How does a small helical protein cover a greasy patch while satisfying the charged groups around it? That is the problem posed by this site on a bacterial MqsA family antitoxin, from a type II toxin-antitoxin system, where phenylalanines and valines lie among acidic and basic side chains.

The target sequence is: MFKCEVCGGTEVRDEVVDEVFHVDGRYVLVEHIPATVCAQCGEMTFTRDAVEAVRQRVHGAAATRSVQLEVFAY

The starting design, an 84-residue minibinder, is: NIEDIQRFFLFWILKLAQFSRKYPTAKELIKKLKRLIKKVEKLYQLAKKQPGEYEEEYERMLEELEEEYEEIDEEMLKYTGANQ

The two are predicted to dock like this:
Amino acid sequence: MFKCEVCGGTEVRDEVVDEVFHVDGRYVLVEHIPATVCAQCGEMTFTRDAVEAVRQRVHGAAATRSVQLEVFAY
Amino acid sequence: NIEDIQRFFLFWILKLAQFSRKYPTAKELIKKLKRLIKKVEKLYQLAKKQPGEYEEEYERMLEELEEEYEEIDEEMLKYTGANQ
């Protein structure tokens, strides 16, 4: 049963987020990461399964497609 | 193990990204989260280079990070409108 560690609320909603990870000298975009959001206070968290899927993408999996990033020096 | 460190590191990156977007003016908490991520990254690099040699240090670092996260959680509650 879910219980928010911040506010103690017990109701959740599901959302997805996209995030770019800069790890080991690489930039890896992982799209549609499932997130659990407390319906009472808005605290966002991620299940162990979601984090493992991200880990496999960042540290092991071949990308499904590539995008271009613009680089600007300061 | 190295996979657990990687999962913990990525979890914290996700938390920092979401917190920073939701509360861009919470500079002290953002700084605390960034320090925490740097500590985990150092642990990751050590564990990567010397598997098995840093298990006790790794466990201790995890305990420290969990304690800091709990403090950050309490601070985050203040930003989410606690004390109606």
């Amino acid at each position: 049963m879910f219980k928010c560690e911040v506010c103690g609320g017990t109701e959740v909603r599901d959302e997805v987020v996209d995030e770019v990870f800069h790890v080991d000298g690489r930039y890896v975009l992982v799209e549609h990461i499932p997130a659990t959001v407390c319906a009472q206070c808005g605290e966002m968290t991620f299940t162990r399964d979601a984090v493992e899927a991200v880990r496999q993408r960042v540290h092991g999996a071949a990308a499904t497609r590539s995008v271009q990033l613009e680089v600007f020096a300061y | 193990n190295i996979e657990d460190i990687q999962r913990f590191f990525l979890f914290w990156i996700l938390k920092l990204a979401q917190f920073s977007r939701k509360y861009p003016t919470a500079k002290e908490l953002i700084k605390k989260l960034k320090r925490l991520i740097k500590k985990v990254e150092k642990l990751y690099q050590l564990a990567k280079k010397q598997p098995g040699e840093y298990e006790e240090e790794y466990e201790r670092m995890l305990e420290e990070l969990e304690e800091e996260y709990e403090e950050i959680d309490e601070e985050m509650l203040k930003y989410t409108g606690a004390n109606q």

The structures here are models, so every effect on binding is a prediction rather than a measurement. The binder's first helix lies across the target's Phe21, Phe46 and Val51, its second reaches the target's Asp24, and its third sits by the target's Val6. Each design makes one replacement in the current lead, the best sequence so far, and is compared with it.

## R21H in the first helix

R21H is predicted to destabilize the complex greatly. The binder's Arg21 forms a salt bridge with Glu19 on a target strand, whereas the histidine variant has no reliable bound arrangement. Histidine is shorter and mostly uncharged at neutral pH, so it probably cannot sustain that pairing.

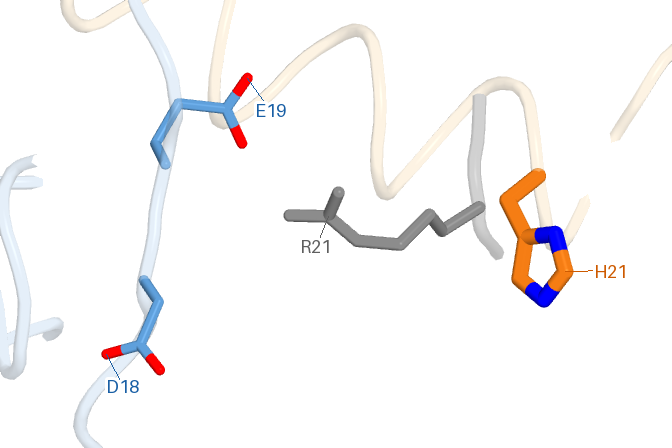
R21H overlaid on the earlier design's pose, with the old side chain in gray, the new one in orange and the target's Asp18 and Glu19 in blue. Throughout, dashed lines are the polar contacts of just the one model drawn; only those that persist from model to model count as bonds in the text.

## Q6L in the first helix

Q6L is classed as strongly affinity-reducing in the prediction. The binder's Gln6 rests against Arg55 and His59 on the target's helix and hydrogen-bonds to Arg55. With leucine, the binder cannot be placed with confidence. Leucine has similar bulk but no polar group, which suggests that the amide matters here.

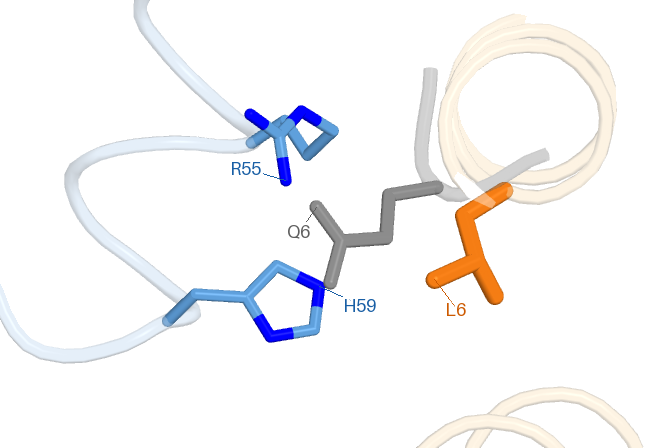
Q6L beside the target's Arg55 and His59.

## I13E in the first helix

In the I13E variant, predicted recognition of the target is better, and this design becomes the current lead. Glutamate leans on the target's Phe21, as isoleucine does. Elsewhere, the binder's Gln6 gains a hydrogen bond to the target's His59, and its Ala17 meets the target's Glu19. In exchange, binder Leu10 loses touch with target Val58, and binder Lys15 gives up a hydrogen bond to the backbone of target Met44. The benefit may come from this resettling, since the contact at position 13 does not explain it.

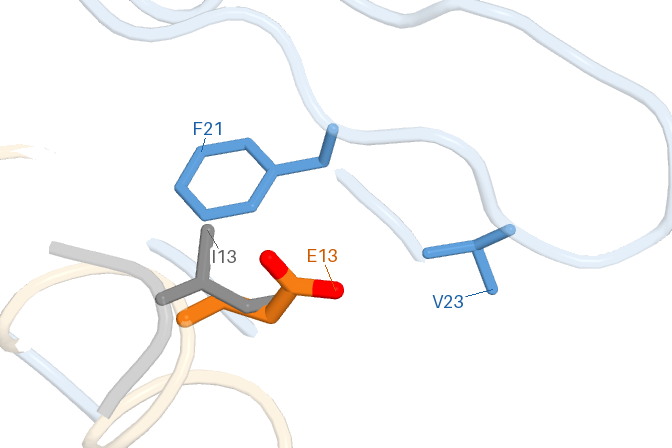
I13E with the target's Phe21 and Val23.

## Q6T in the first helix

The computed consequence of Q6T is much weaker binding. In the current lead, Gln6 hydrogen-bonds to the target's Arg55 and His59, while the threonine variant finds no convincing fit. Threonine is polar but short. Taken with the leucine result, this implies that the position needs both reach and hydrogen bonding.

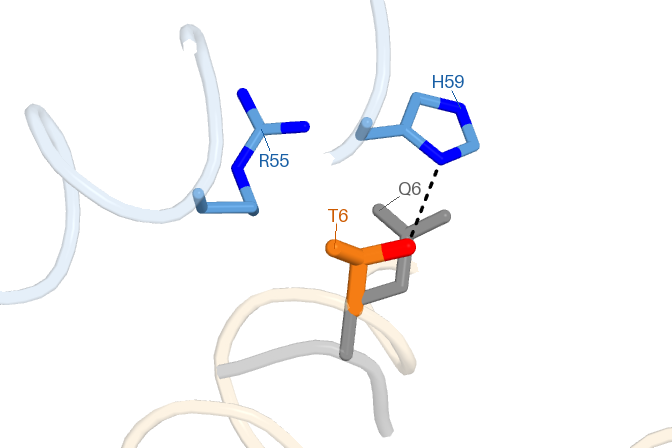
Q6T next to Arg55 and His59 of the target.

## L77F in the third helix

L77F leaves the modelled stability of the complex about the same. The binder's Leu77 touches Glu5 in a target loop, and phenylalanine extends that contact to the neighbouring Val6. However, the binder's Thr80 loses its own contact with that valine, so the changes may cancel. Leucine stays.

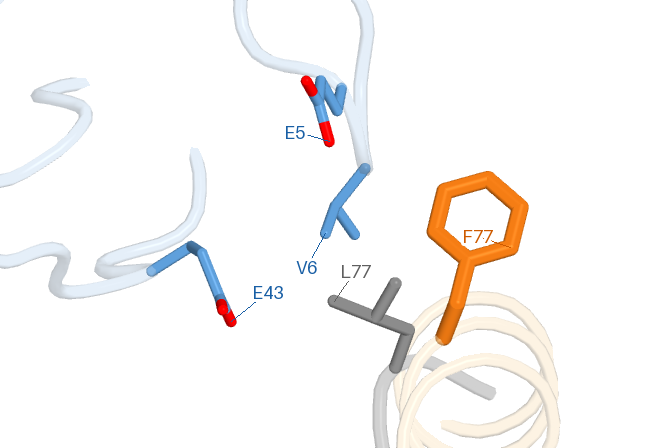
L77F near the target's Glu5, Val6 and Glu43.

## E3K in the first helix

E3K ranks as strongly affinity-reducing in the model. Near the binder's N-terminus, Glu3 lies against the target's Arg55 and forms a salt bridge with it. The lysine variant yields no trustworthy placement. Turning an attraction into a repulsion is a plausible cause, at least in a lead that has this salt bridge.

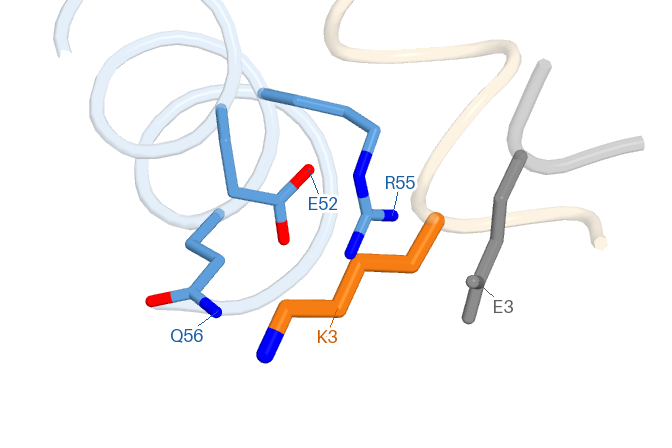
E3K superimposed on the earlier design's pose, with the target's Glu52, Arg55 and Gln56.

## E13Q in the first helix

With E13Q, predicted recognition is far better, making this the current lead. The binder's Gln13 keeps the contact with the target's Phe21 and adds a hydrogen bond to the backbone of His22 on the same strand. An amide can donate a hydrogen bond, which neither a charged glutamate nor an isoleucine side chain can do. It is also easier than a carboxylate to shield from water beside an aromatic ring. Both properties probably help.

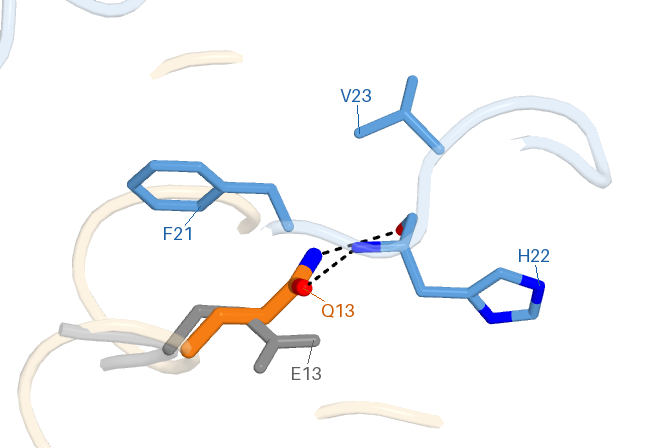
E13Q alongside the target's Phe21, His22 and Val23.

## L14Y in the first helix

L14Y is expected to weaken binding sharply. The binder's Leu14 nestles among the target's Glu19, Phe21 and Phe46, but tyrosine retains only Phe46, and the binder shifts. Its Phe11 gains contact with that same ring, while its Arg7, Gln18 and Tyr44 stop resting against the target's Glu52, Phe46 and His59, respectively. Tyrosine seems too bulky, and perhaps too polar, for a spot that suits leucine.

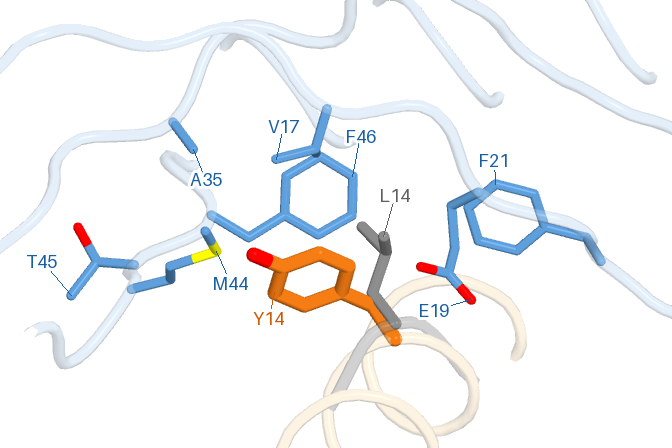
L14Y among target residues including Glu19, Phe21, Met44 and Phe46.

## E3K alongside Gln13

Made in the lead that carries Gln13, E3K leaves the predicted stability of the complex essentially unchanged. Here the binder's Glu3 touches the target's Arg55 without forming a salt bridge, and lysine keeps that touch despite bringing like charges together. With no bridge to lose, the reversal may cost less than before, a reminder that a replacement's effect depends on its background. Glu3 is retained.

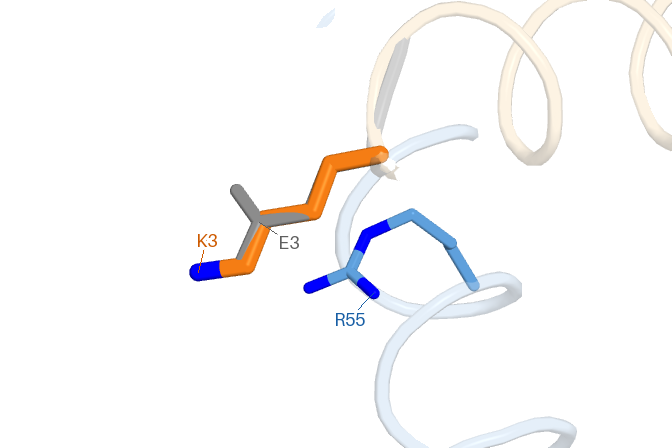
E3K beside the target's Arg55.

## L10I in the first helix

L10I falls in the affinity-reducing class by prediction. The binder's Leu10 sits between the target's strand residue Phe21 and its helix residues Val54, Arg55 and Val58. Isoleucine keeps these neighbours and adds the target's Val51. Yet binder Arg7 loses its packing against target Val51 and Glu52, as does binder Tyr44 against target Asp24. Branching closer to the backbone may disturb how the surrounding side chains sit.

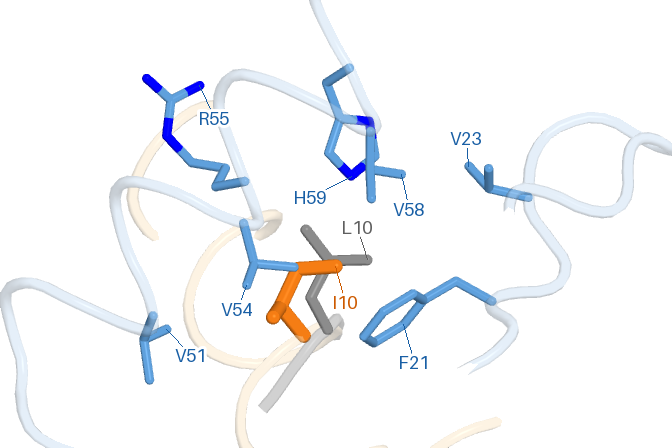
L10I amid the target's Phe21, Val51, Val54, Arg55 and Val58.

## L10V in the first helix

In the L10V variant, modelled recognition is poorer. Valine reaches the target's Val51, Val54 and Arg55 but misses Phe21 and Val58. The binder's Gln13 also loses its hydrogen bond to the target backbone, and its Arg7 and Tyr44 lose some packing. Valine shares isoleucine's early branch and is smaller, so leucine's shape appears better suited to spanning strand and helix.

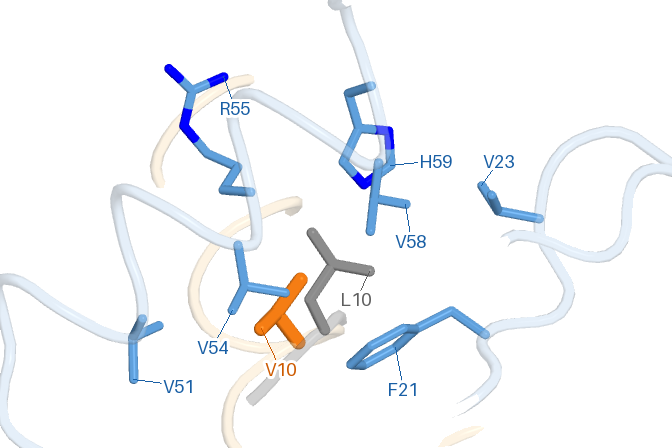
L10V with the target's Phe21, Val51, Val54, Arg55 and Val58.

## G81R in the third helix

The predicted consequence of G81R is stronger binding, and the replacement joins the current lead. Near the binder's C-terminus, Gly81 only grazes the target's Val6. Arginine lies against that valine and hydrogen-bonds to the backbone of the target's Glu5, while the binder's Leu77 also gains contact with the valine. A long side chain with a polar tip likely helps fasten this helix to the target loop.

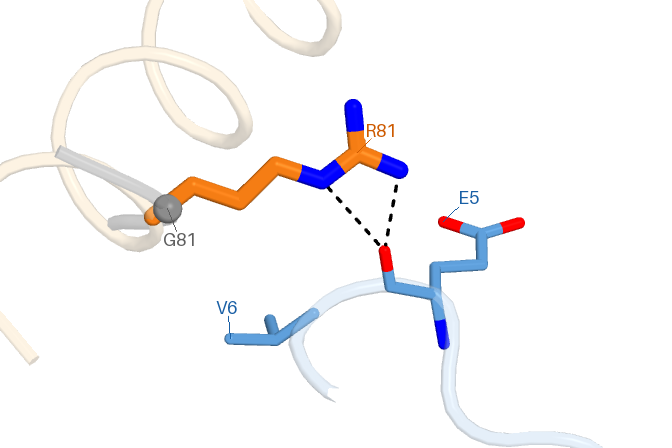
G81R by the target's Glu5 and Val6.

## E41T in the second helix

E41T destabilizes the modelled complex. The binder's Glu41 just brushes the target's His22, and threonine makes no lasting contact. Elsewhere, binder Leu10 parts from target Val58. These small changes do not clearly explain the loss, although threonine's lower preference for helices could contribute.

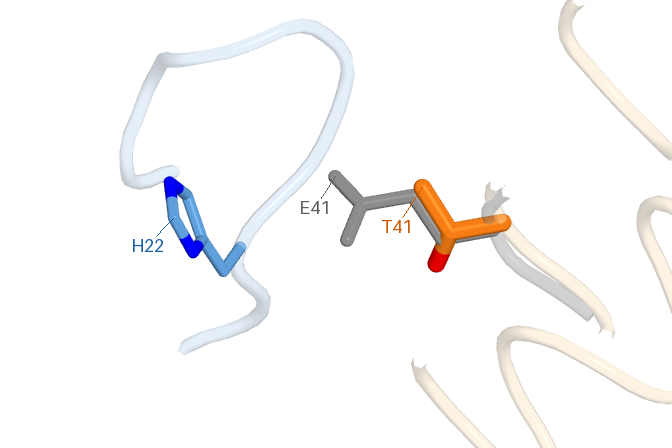
E41T near the target's His22.

## E3H in the first helix

E3H is computed to be affinity-neutral. Histidine rests against the target's Arg55 much as glutamate does. This agrees with the second lysine result, as position 3 seems tolerant when it has no salt bridge to maintain. The current lead keeps Glu3.

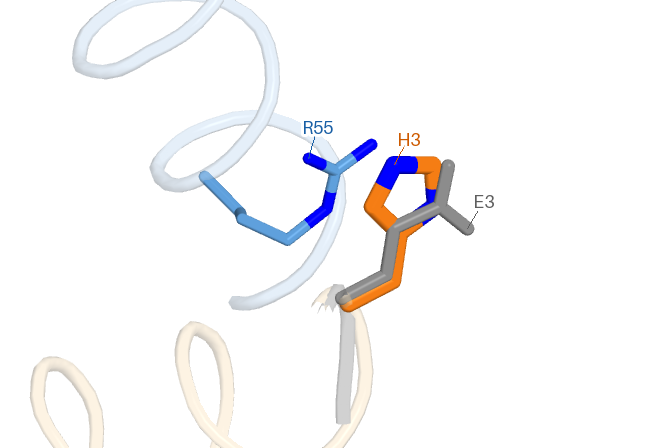
E3H next to the target's Arg55.

## Q50Y in a loop

In the Q50Y variant, predicted recognition remains intact, with no clear gain. Neither glutamine nor tyrosine engages the target consistently from this binder loop, so the added ring presumably has nothing to work with. The replacement is not carried forward.

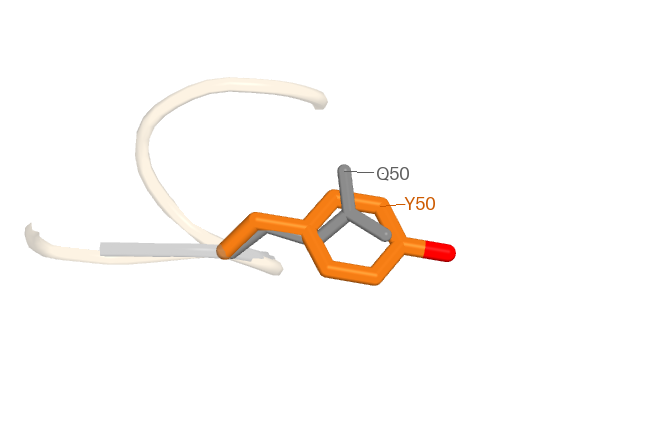
Q50Y, with no target residue close enough to be drawn.

## F9R in the first helix

F9R results in much weaker predicted binding. The binder's Phe9 covers the target's Val23, and arginine trades that nonpolar contact for a hydrogen bond to the backbone of the target's His22. Meanwhile, the binder's Gln13 loses its own bond to that residue. Binder Leu10 and Ala17 separate from target Val58 and Glu19, respectively, and binder Glu41 comes near the like-charged target Asp24. The new hydrogen bond apparently cannot repay what it displaces.

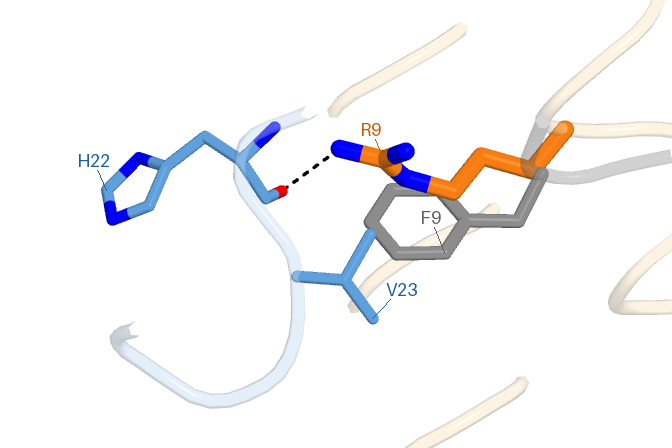
F9R beside the target's His22 and Val23.

## L14E in the first helix

L14E is predicted to destabilize the complex severely. Where the binder's Leu14 fits against the target's Glu19, Phe21 and Phe46, the glutamate variant settles into no dependable binding geometry. A carboxylate here would probably be stripped of water by the rings and repelled by the target's Glu19. As with tyrosine, the result points to a need for a medium-sized, nonpolar side chain.

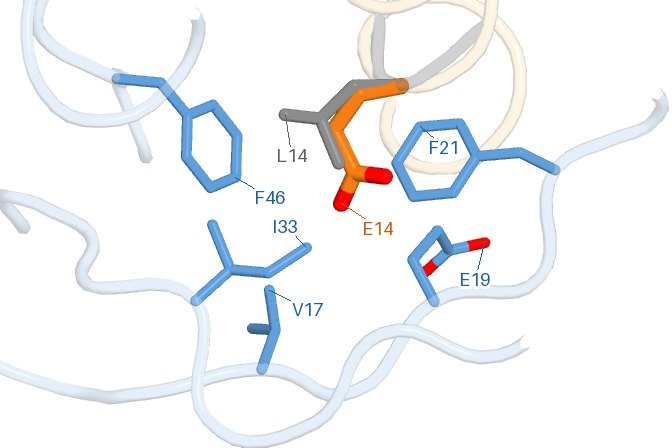
L14E overlaid on the earlier design's pose, with the target's Val17, Glu19, Phe21, Ile33 and Phe46.

## The resulting design

The best design overall is I13Q/G81R relative to the start, with position 13 passing through glutamate on the way. It is predicted to bind far better than the starting design, and its interface is modelled with confidence.

Its sequence is: NIEDIQRFFLFWQLKLAQFSRKYPTAKELIKKLKRLIKKVEKLYQLAKKQPGEYEEEYERMLEELEEEYEEIDEEMLKYTRANQ

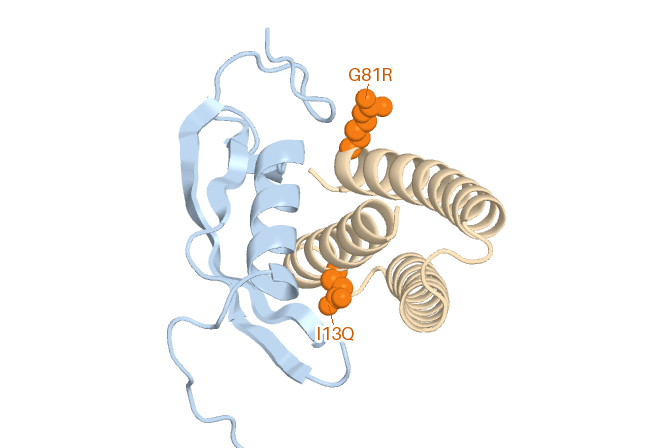
The whole final complex, with the target in pale blue, the binder in pale orange and the side chains that differ from the start as orange spheres.

## What this target wants

The predictions favor an interface carried mainly by the binder's first helix, with a closely fitted nonpolar centre. Binder Phe9 covers target Val23, binder Leu10 spans the target's Phe21 and its helix, and binder Leu14 meets target Phe21 and Phe46. Charge at positions 9 or 14, a tyrosine at 14 and β-branched side chains at 10 all fare worse.

Around that centre, the models prefer long polar side chains that can reach a partner: Gln6 for the target's Arg55 and His59, Gln13 for its His22 backbone, Arg21 for its Glu19 and, from the third helix, Arg81 for its Glu5 backbone. They argue against shortening the binder's side chains at 6 or 21, removing the polarity at 6, or placing threonine at 41. Binder positions 50 and 77 accept the aromatic replacements tried without benefit, and position 3 is predicted to tolerate a charge reversal only in a setting where its glutamate makes no salt bridge.